Editing a nanobody against YhgF

A phenylalanine stands on a loop right beside an aspartate in protein YhgF from Bacillota, the target here. The sequence used may be just one domain of the protein.

Target sequence: MRPERDPRDELPAPLLKKDVLQLEDLKSGMELQGTVRNVVDFGAFVDIGVKQDGLVHISKLTKRFVKHPLDIVSVGDIVTVWVDSVDKQKGRVSLTMLPPGE

Starting nanobody: DVQLVESGGGLVQPGGSLRLSCAYSGSTSSVVNVDWYRQAPGKERELVAGIYLLSAGIADSTNYADSVKGRFTISRDSAKNTVYLQMNSLKPEDTAVYYCNAYVERGGKYYKYWGQGTQVTVSS

Predicted structure:
């Protein structure tokens, strides 16, 4: 059995805002910076440079229970996120504001 | 439009279990998130659990209030357009009207729909 690598040491470098990202370029664990575009009761939609905004689900904003995502983020905030999963069927990206391995 | 019907409420003894169902109909392919809320008499409506709906083969994102973690499980059956709340180890403090709340995405905008609620009573 091969030893597991530390996921944090192997995360992709943040992409520059000027780079054109496609949905197919995204991989789980990729670190990105993005701009909060919309905040709804179940999370925050973040522009990471692809066609569809990615969702930071309310459970992924911070470790503690959050009553509403507006308690943590606001439209226009620049946030660091990691790709949690990519749903190519629905064209959606799930993001987390929790660093991987935490 | 989306219509929501909760069911599965009732009277149960402490330590018991119930499974709530939230069946959604209408524009069901546009439903992106379903939450369960509850409201006890004299208290504010509070989030209990939520599920963000993803394609088959991708784990759904779920959220739980601290007071229910480890006792309640949210899940769904996409073929039936139904979200469930399995409620185990029920306590008198869980007594409330439980509501489901669906978010529908349409043209880049999100719309909220509520069910009528189902009563859960935990009492000896």
């Amino acid at each position: 059995m091969r030893p597991e690598r530390d996921p944090r040491d192997e995360l992709p470098a943040p992409l520059l805002k000027k780079d054109v990202l496609q949905l197919e370029d995204l991989k789980s664990g990729m670190e990105l910076q993005g701009t909060v575009r919309n905040v709804v009761d179940f999370g925050a939609f973040v522009d990471i440079g692809v066609k569809q905004d990615g969702l930071v689900h309310i459970s992924k904003l911070t470790k503690r229970f959050v009553k509403h995502p507006l308690d943590i983020v606001s439209v226009g905030d620049i946030v660091t996120v990691w790709v949690d999963s990519v749903d190519k069927q629905k064209g959606r990206v799930s993001l987390t504001m929790l660093p991987p391995g935490e | 439009d989306v219509q929501l019907v909760e069911s599965g409420g009732g009277l149960v003894q402490p330590g018991g279990s119930l499974r709530l169902s939230c069946a959604y109909s209408g524009s069901t392919s546009s439903v992106v998130n379903v939450d369960w809320y509850r409201q006890a008499p004299g208290k504010e409506r509070e989030l209990v659990a939520g599920i963000y709906l993803l394609s088959a083969g991708i784990a759904d994102s779920t959220n739980y209030a601290d007071s229910v973690k480890g006792r309640f499980t949210i899940s769904r059956d996409s073929a039936k357009n139904t979200v469930y709340l399995q409620m185990n180890s029920l306590k008198p403090e869980d007594t409330a009207v439980y509501y489901c709340n669906a978010y529908v995405e349409r043209g880049g905008k999100y719309y909220k729909y509520w069910g009528q609620g189902t009563q859960v009573t935990v009492s000896s």

Numbering is sequential along each chain rather than following an antibody scheme. Nothing was measured in a lab: the structures were computed, and each effect was called from the modelled interface.

In the starting model, the binder's V32, N33, Y52, Y103 and Y110 surrounded that phenylalanine, target F42. CDR2 reached toward target D87, while framework residues lay against target H57, I58, S59 and F65. Each step was made on, and compared with, the best design so far, which I'll call the parent sequence.

Step 1. S55→G changed a CDR2 serine that hydrogen-bonded to target D87 and Q89, with its backbone also bonding to D87. The variant was predicted to perform far worse than the parent sequence, and the model could not place it reliably. Glycine removes the hydroxyl and loosens the backbone, either of which could have undone this anchor.

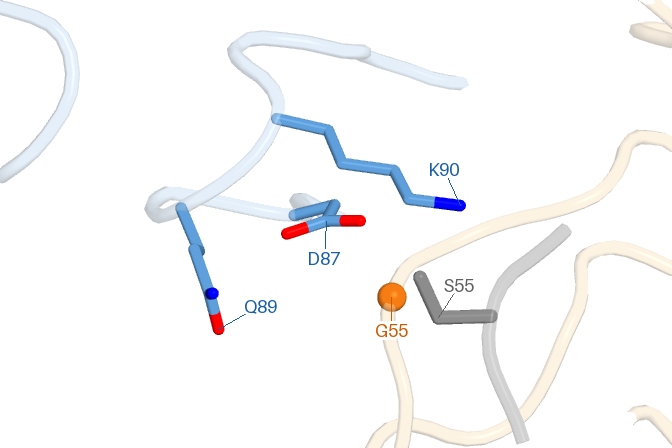
S55→G near target D87, Q89 and K90, with the old side chain gray, the new one orange and target residues blue. In every panel, a dashed line is a polar contact in that particular model; the text counts only contacts that most of the models share.

Step 2. L53→E/I58→L altered CDR2, where L53 made a backbone hydrogen bond to target R92 and I58 rested against target D87. Predicted recognition deteriorated sharply, and no dependable pose emerged. A new negative charge in the loop that faces D87 may have been unwelcome, but the edits cannot be separated.

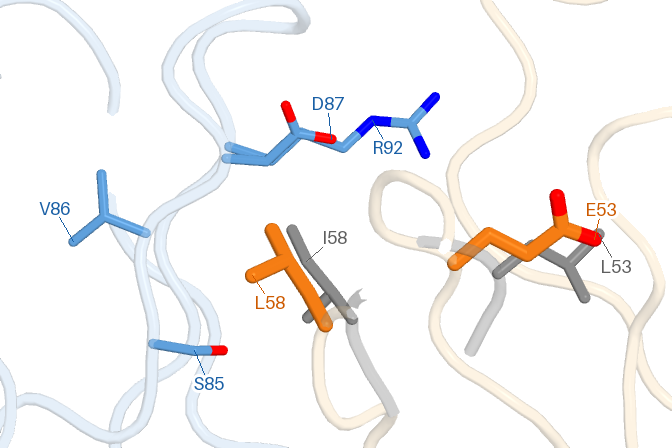
L53→E/I58→L with target S85, V86, D87 and R92.

Step 3. Y103→H replaced a CDR3 tyrosine that hydrogen-bonded to target D41 and leaned on D41 and F42. The nanobody became a tighter binder in the prediction, and this became the parent sequence. Histidine kept the same contacts. Elsewhere, binder L53 gained a backbone bond to target K90, while binder V32 and L54 eased away from target R92 and D87, respectively. A smaller polar ring may fit better beside the aspartate, though the contacts alone do not explain the gain.

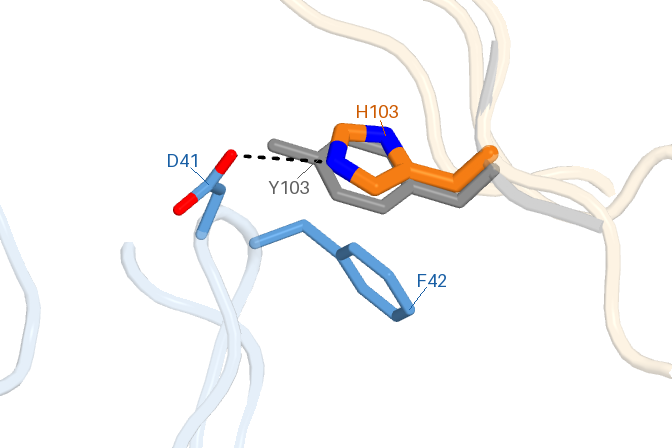
Y103→H with target D41 and F42.

Step 4. L54→K changed a CDR2 leucine that only grazed target S85, D87, K90 and S94. The variant was predicted to outperform the parent sequence and took its place. The lysine hydrogen-bonded to target S94, while binder L53 lost its bond to K90. A long side chain with a charged tip probably suited this polar patch better than a hydrocarbon did.

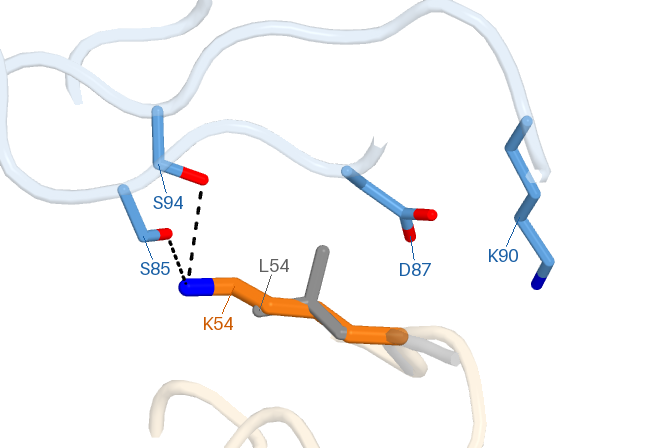
L54→K with target S85, D87, K90 and S94.

Step 5. L53→W enlarged a residue that now just brushed target K90. Predicted recognition continued essentially unaltered, so leucine stayed. Tryptophan also made only glancing contact with K90, suggesting that there was room here but little for the ring to grip.

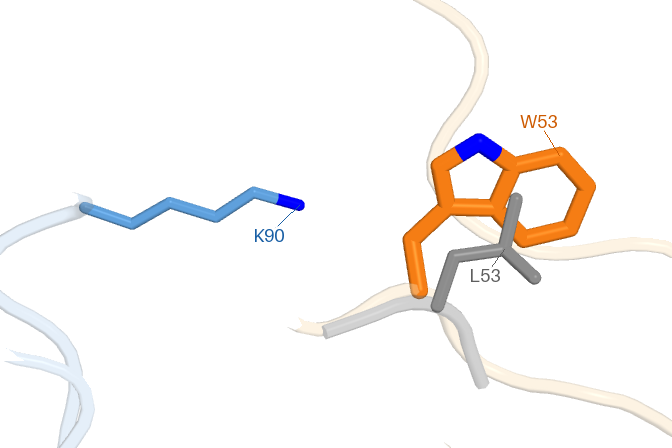
L53→W with target K90.

Step 6. S29→D put a charge on a CDR1 position with no consistent target contact. Modelled binding became neither appreciably tighter nor weaker, and the edit was dropped. The aspartate found no partner either, presumably being too far from the target to matter.

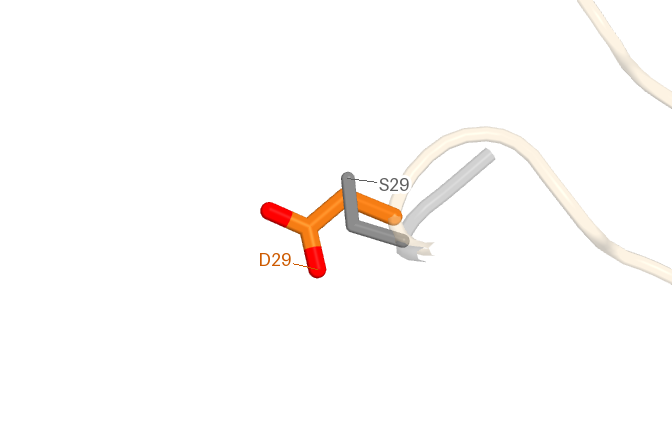
S29→D, with no target residue close enough to be drawn.

Step 7. I58→V trimmed the CDR2 isoleucine lying against target D87. The variant was predicted to perform on par with the parent sequence, which was retained. Valine still touched D87, and binder L53 regained its backbone bond to target K90. Isoleucine's extra carbon apparently added little.

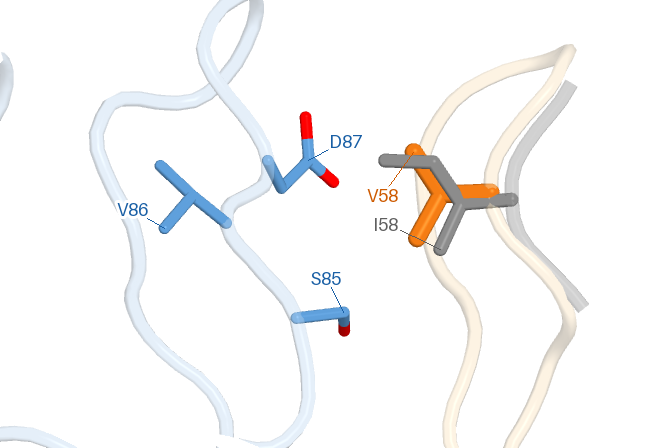
I58→V with target S85, V86 and D87.

Step 8. K54→S shortened the residue that hydrogen-bonded to target S94. Predicted recognition deteriorated, so lysine stayed. Serine lost that bond and merely skimmed target D87 and K90, although the bond from binder L53 to K90 reappeared. Together with step 4, this suggests that polarity alone was insufficient and that lysine's reach, its charge or both mattered.

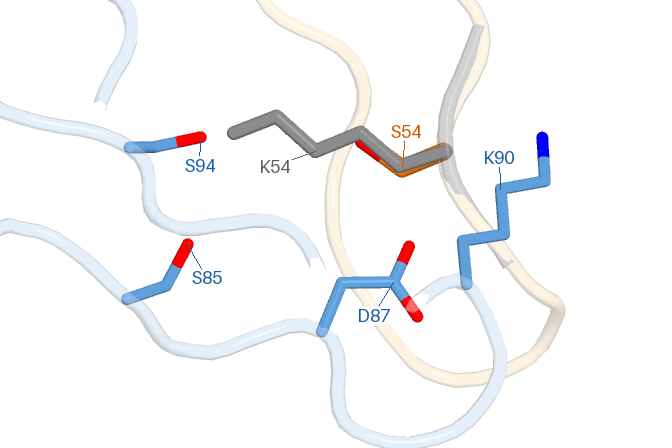
K54→S with target S85, D87, K90 and S94.

Step 9. Y52→L replaced the CDR2 ring nestled against target F42, L55 and H57. The nanobody became a weaker binder in the model, and tyrosine was kept. Leucine touched the same residues, and binder Y110 even gained a hydrogen bond to target R92. The contacts therefore do not account for the loss, but a flat aromatic ring may cover this patch more closely.

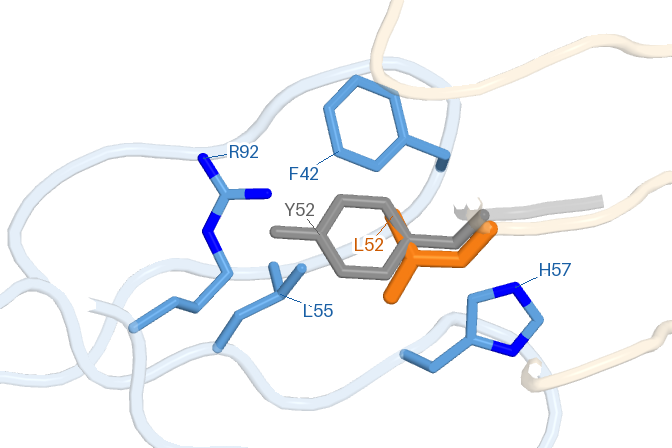
Y52→L with target F42, L55, H57 and R92.

Step 10. N33→W changed the CDR1 asparagine tucked against target F42. The variant was predicted to fall far below the parent sequence, with no trustworthy binding arrangement. Tryptophan plausibly crowded a spot that a small polar residue had filled.

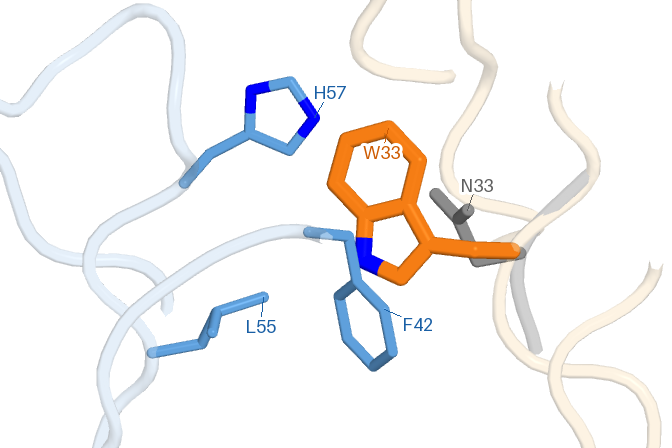
N33→W laid onto the parent's pose, with target F42, L55 and H57.

Step 11. S55→L/H103→Y replaced the serine that bonded to target D87 and touched Q89, along with the histidine against target D41 and F42. Predicted recognition deteriorated severely, and the model settled on no convincing complex. Tyrosine at 103 had been compatible with the starting pose, making the leucine the likelier culprit, though this pair could not establish that.

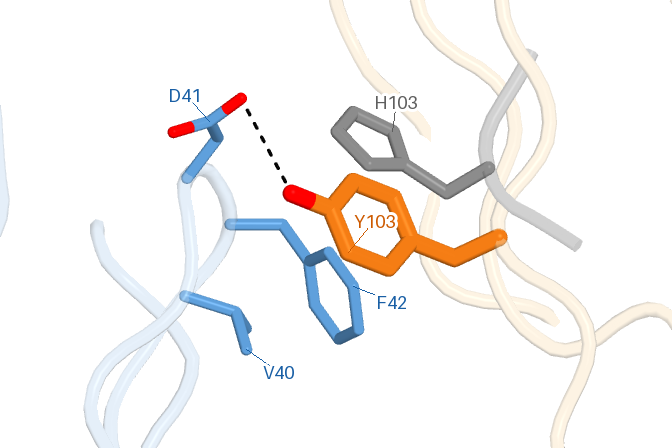
The H103→Y edit with target V40, D41 and F42.

Step 12. S55→W put a large ring in place of the serine at target D87 and Q89. The nanobody became a much weaker binder by prediction and had no reliable pose. Tryptophan probably could neither fit the space nor reproduce serine's short-range bonding to the aspartate.

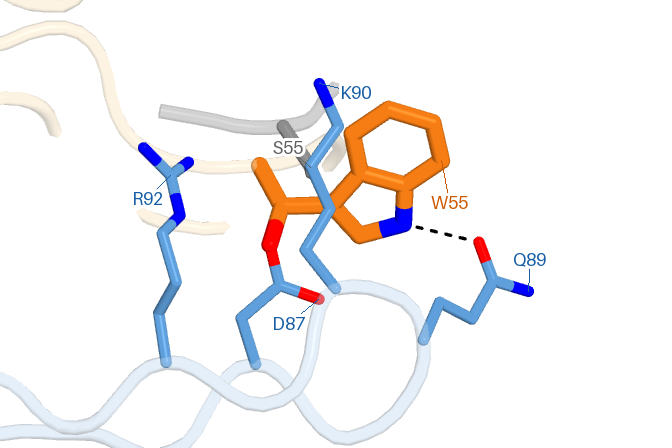
S55→W with target D87, Q89, K90 and R92.

Step 13. S55→L, alone this time, again replaced the hydrogen-bond partner of target D87. The variant was predicted to perform far worse than the parent sequence and could not be placed with confidence. Leucine was thus enough to produce a loss like that in step 11. Since smaller and larger replacements both failed, the likely requirement was a compact side chain with a hydroxyl.

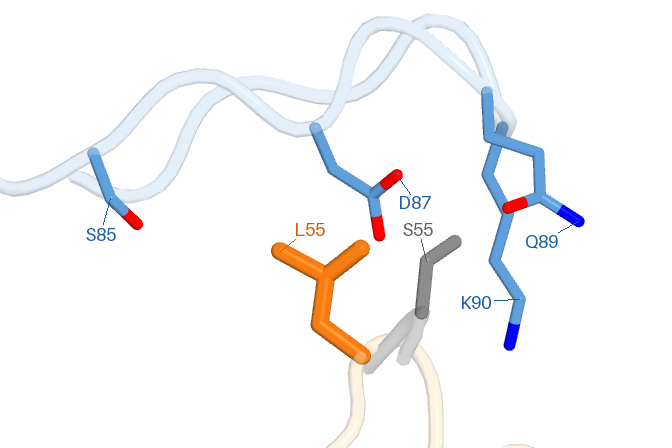
S55→L laid onto the parent's pose, with target S85, D87, Q89 and K90.

Step 14. N33→I swapped the asparagine against target F42 for a hydrophobic residue of similar size. Predicted recognition deteriorated drastically, leaving no credible pose. Bulk alone therefore seems not to explain step 10. Asparagine's polar amide or its shape may support the local loop structure, though its contact with F42 does not reveal how.

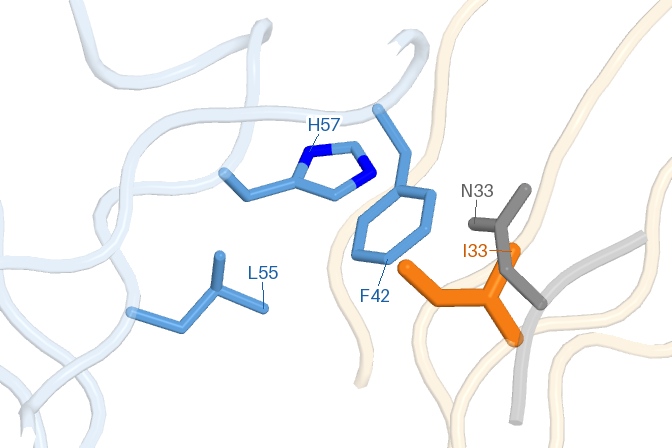
N33→I with target F42, L55 and H57.

Step 15. S55→T/Y110→P changed the serine bonded to target D87 and the CDR3 tyrosine lying across target V40, F42 and F45. Modelled binding became far weaker, with no well-defined complex, so the parent sequence stood. Threonine keeps a hydroxyl but adds a branch, while proline constrains the backbone and removes its hydrogen-bond donor. Either could have been responsible.

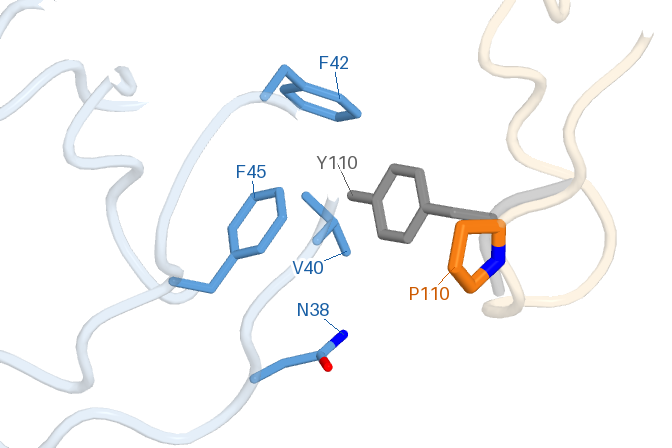
The Y110→P edit laid onto the parent's pose, with target N38, V40, F42 and F45.

Step 16. L53→F/Y110→I changed the leucine that brushed target K90 and the tyrosine covering target V40, F42 and F45. The variant was predicted to perform better than the parent sequence and replaced it. F53 made a backbone hydrogen bond to K90, and I110 packed against V40 and F42 but not F45. Isoleucine may sit snugly on that hydrophobic patch, or phenylalanine may steady CDR2, but neither edit was tested alone. The K90 bond had also appeared in steps 7 and 8 without an overall gain.

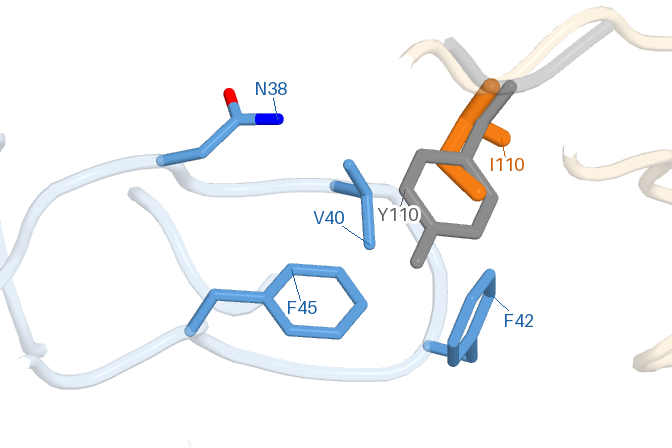
The Y110→I edit with target N38, V40, F42 and F45.

The best design overall carried L53→F/L54→K/Y103→H/Y110→I and was predicted to bind far better than the start. Its confidently modelled interface also included salt bridges from binder E105 to target R92 and from binder K112 to target D41.

Final nanobody: DVQLVESGGGLVQPGGSLRLSCAYSGSTSSVVNVDWYRQAPGKERELVAGIYFKSAGIADSTNYADSVKGRFTISRDSAKNTVYLQMNSLKPEDTAVYYCNAHVERGGKIYKYWGQGTQVTVSS

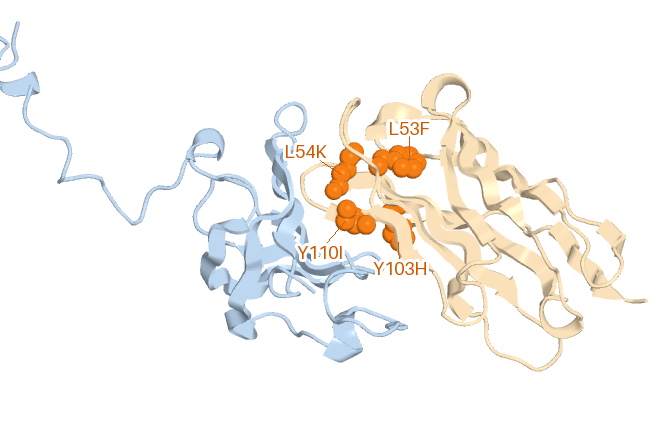
The final complex, with the target pale blue, the binder pale orange and side chains that differ from the start as orange spheres.

For this target, the predictions favor enclosing F42 with the binder's asparagine at 33, an aromatic ring at 52 and a hydrophobic residue at 110, where isoleucine did well alongside F53. Beside target D41, they prefer histidine to tyrosine at binder position 103. In CDR2, they favor serine at 55 to anchor target D87 and lysine at 54 to reach target S94. The framework contacts and the salt-bridging residues were never edited, so their importance is unknown.

Binder positions 29, 53 and 58 each tolerated a single edit with little predicted effect. The changes to avoid are glycine or bulky hydrophobes at 55, tryptophan or isoleucine at 33, leucine at 52 and a short side chain at 54. L53→E/I58→L and S55→T/Y110→P were also strongly disfavored, but were only tested as pairs.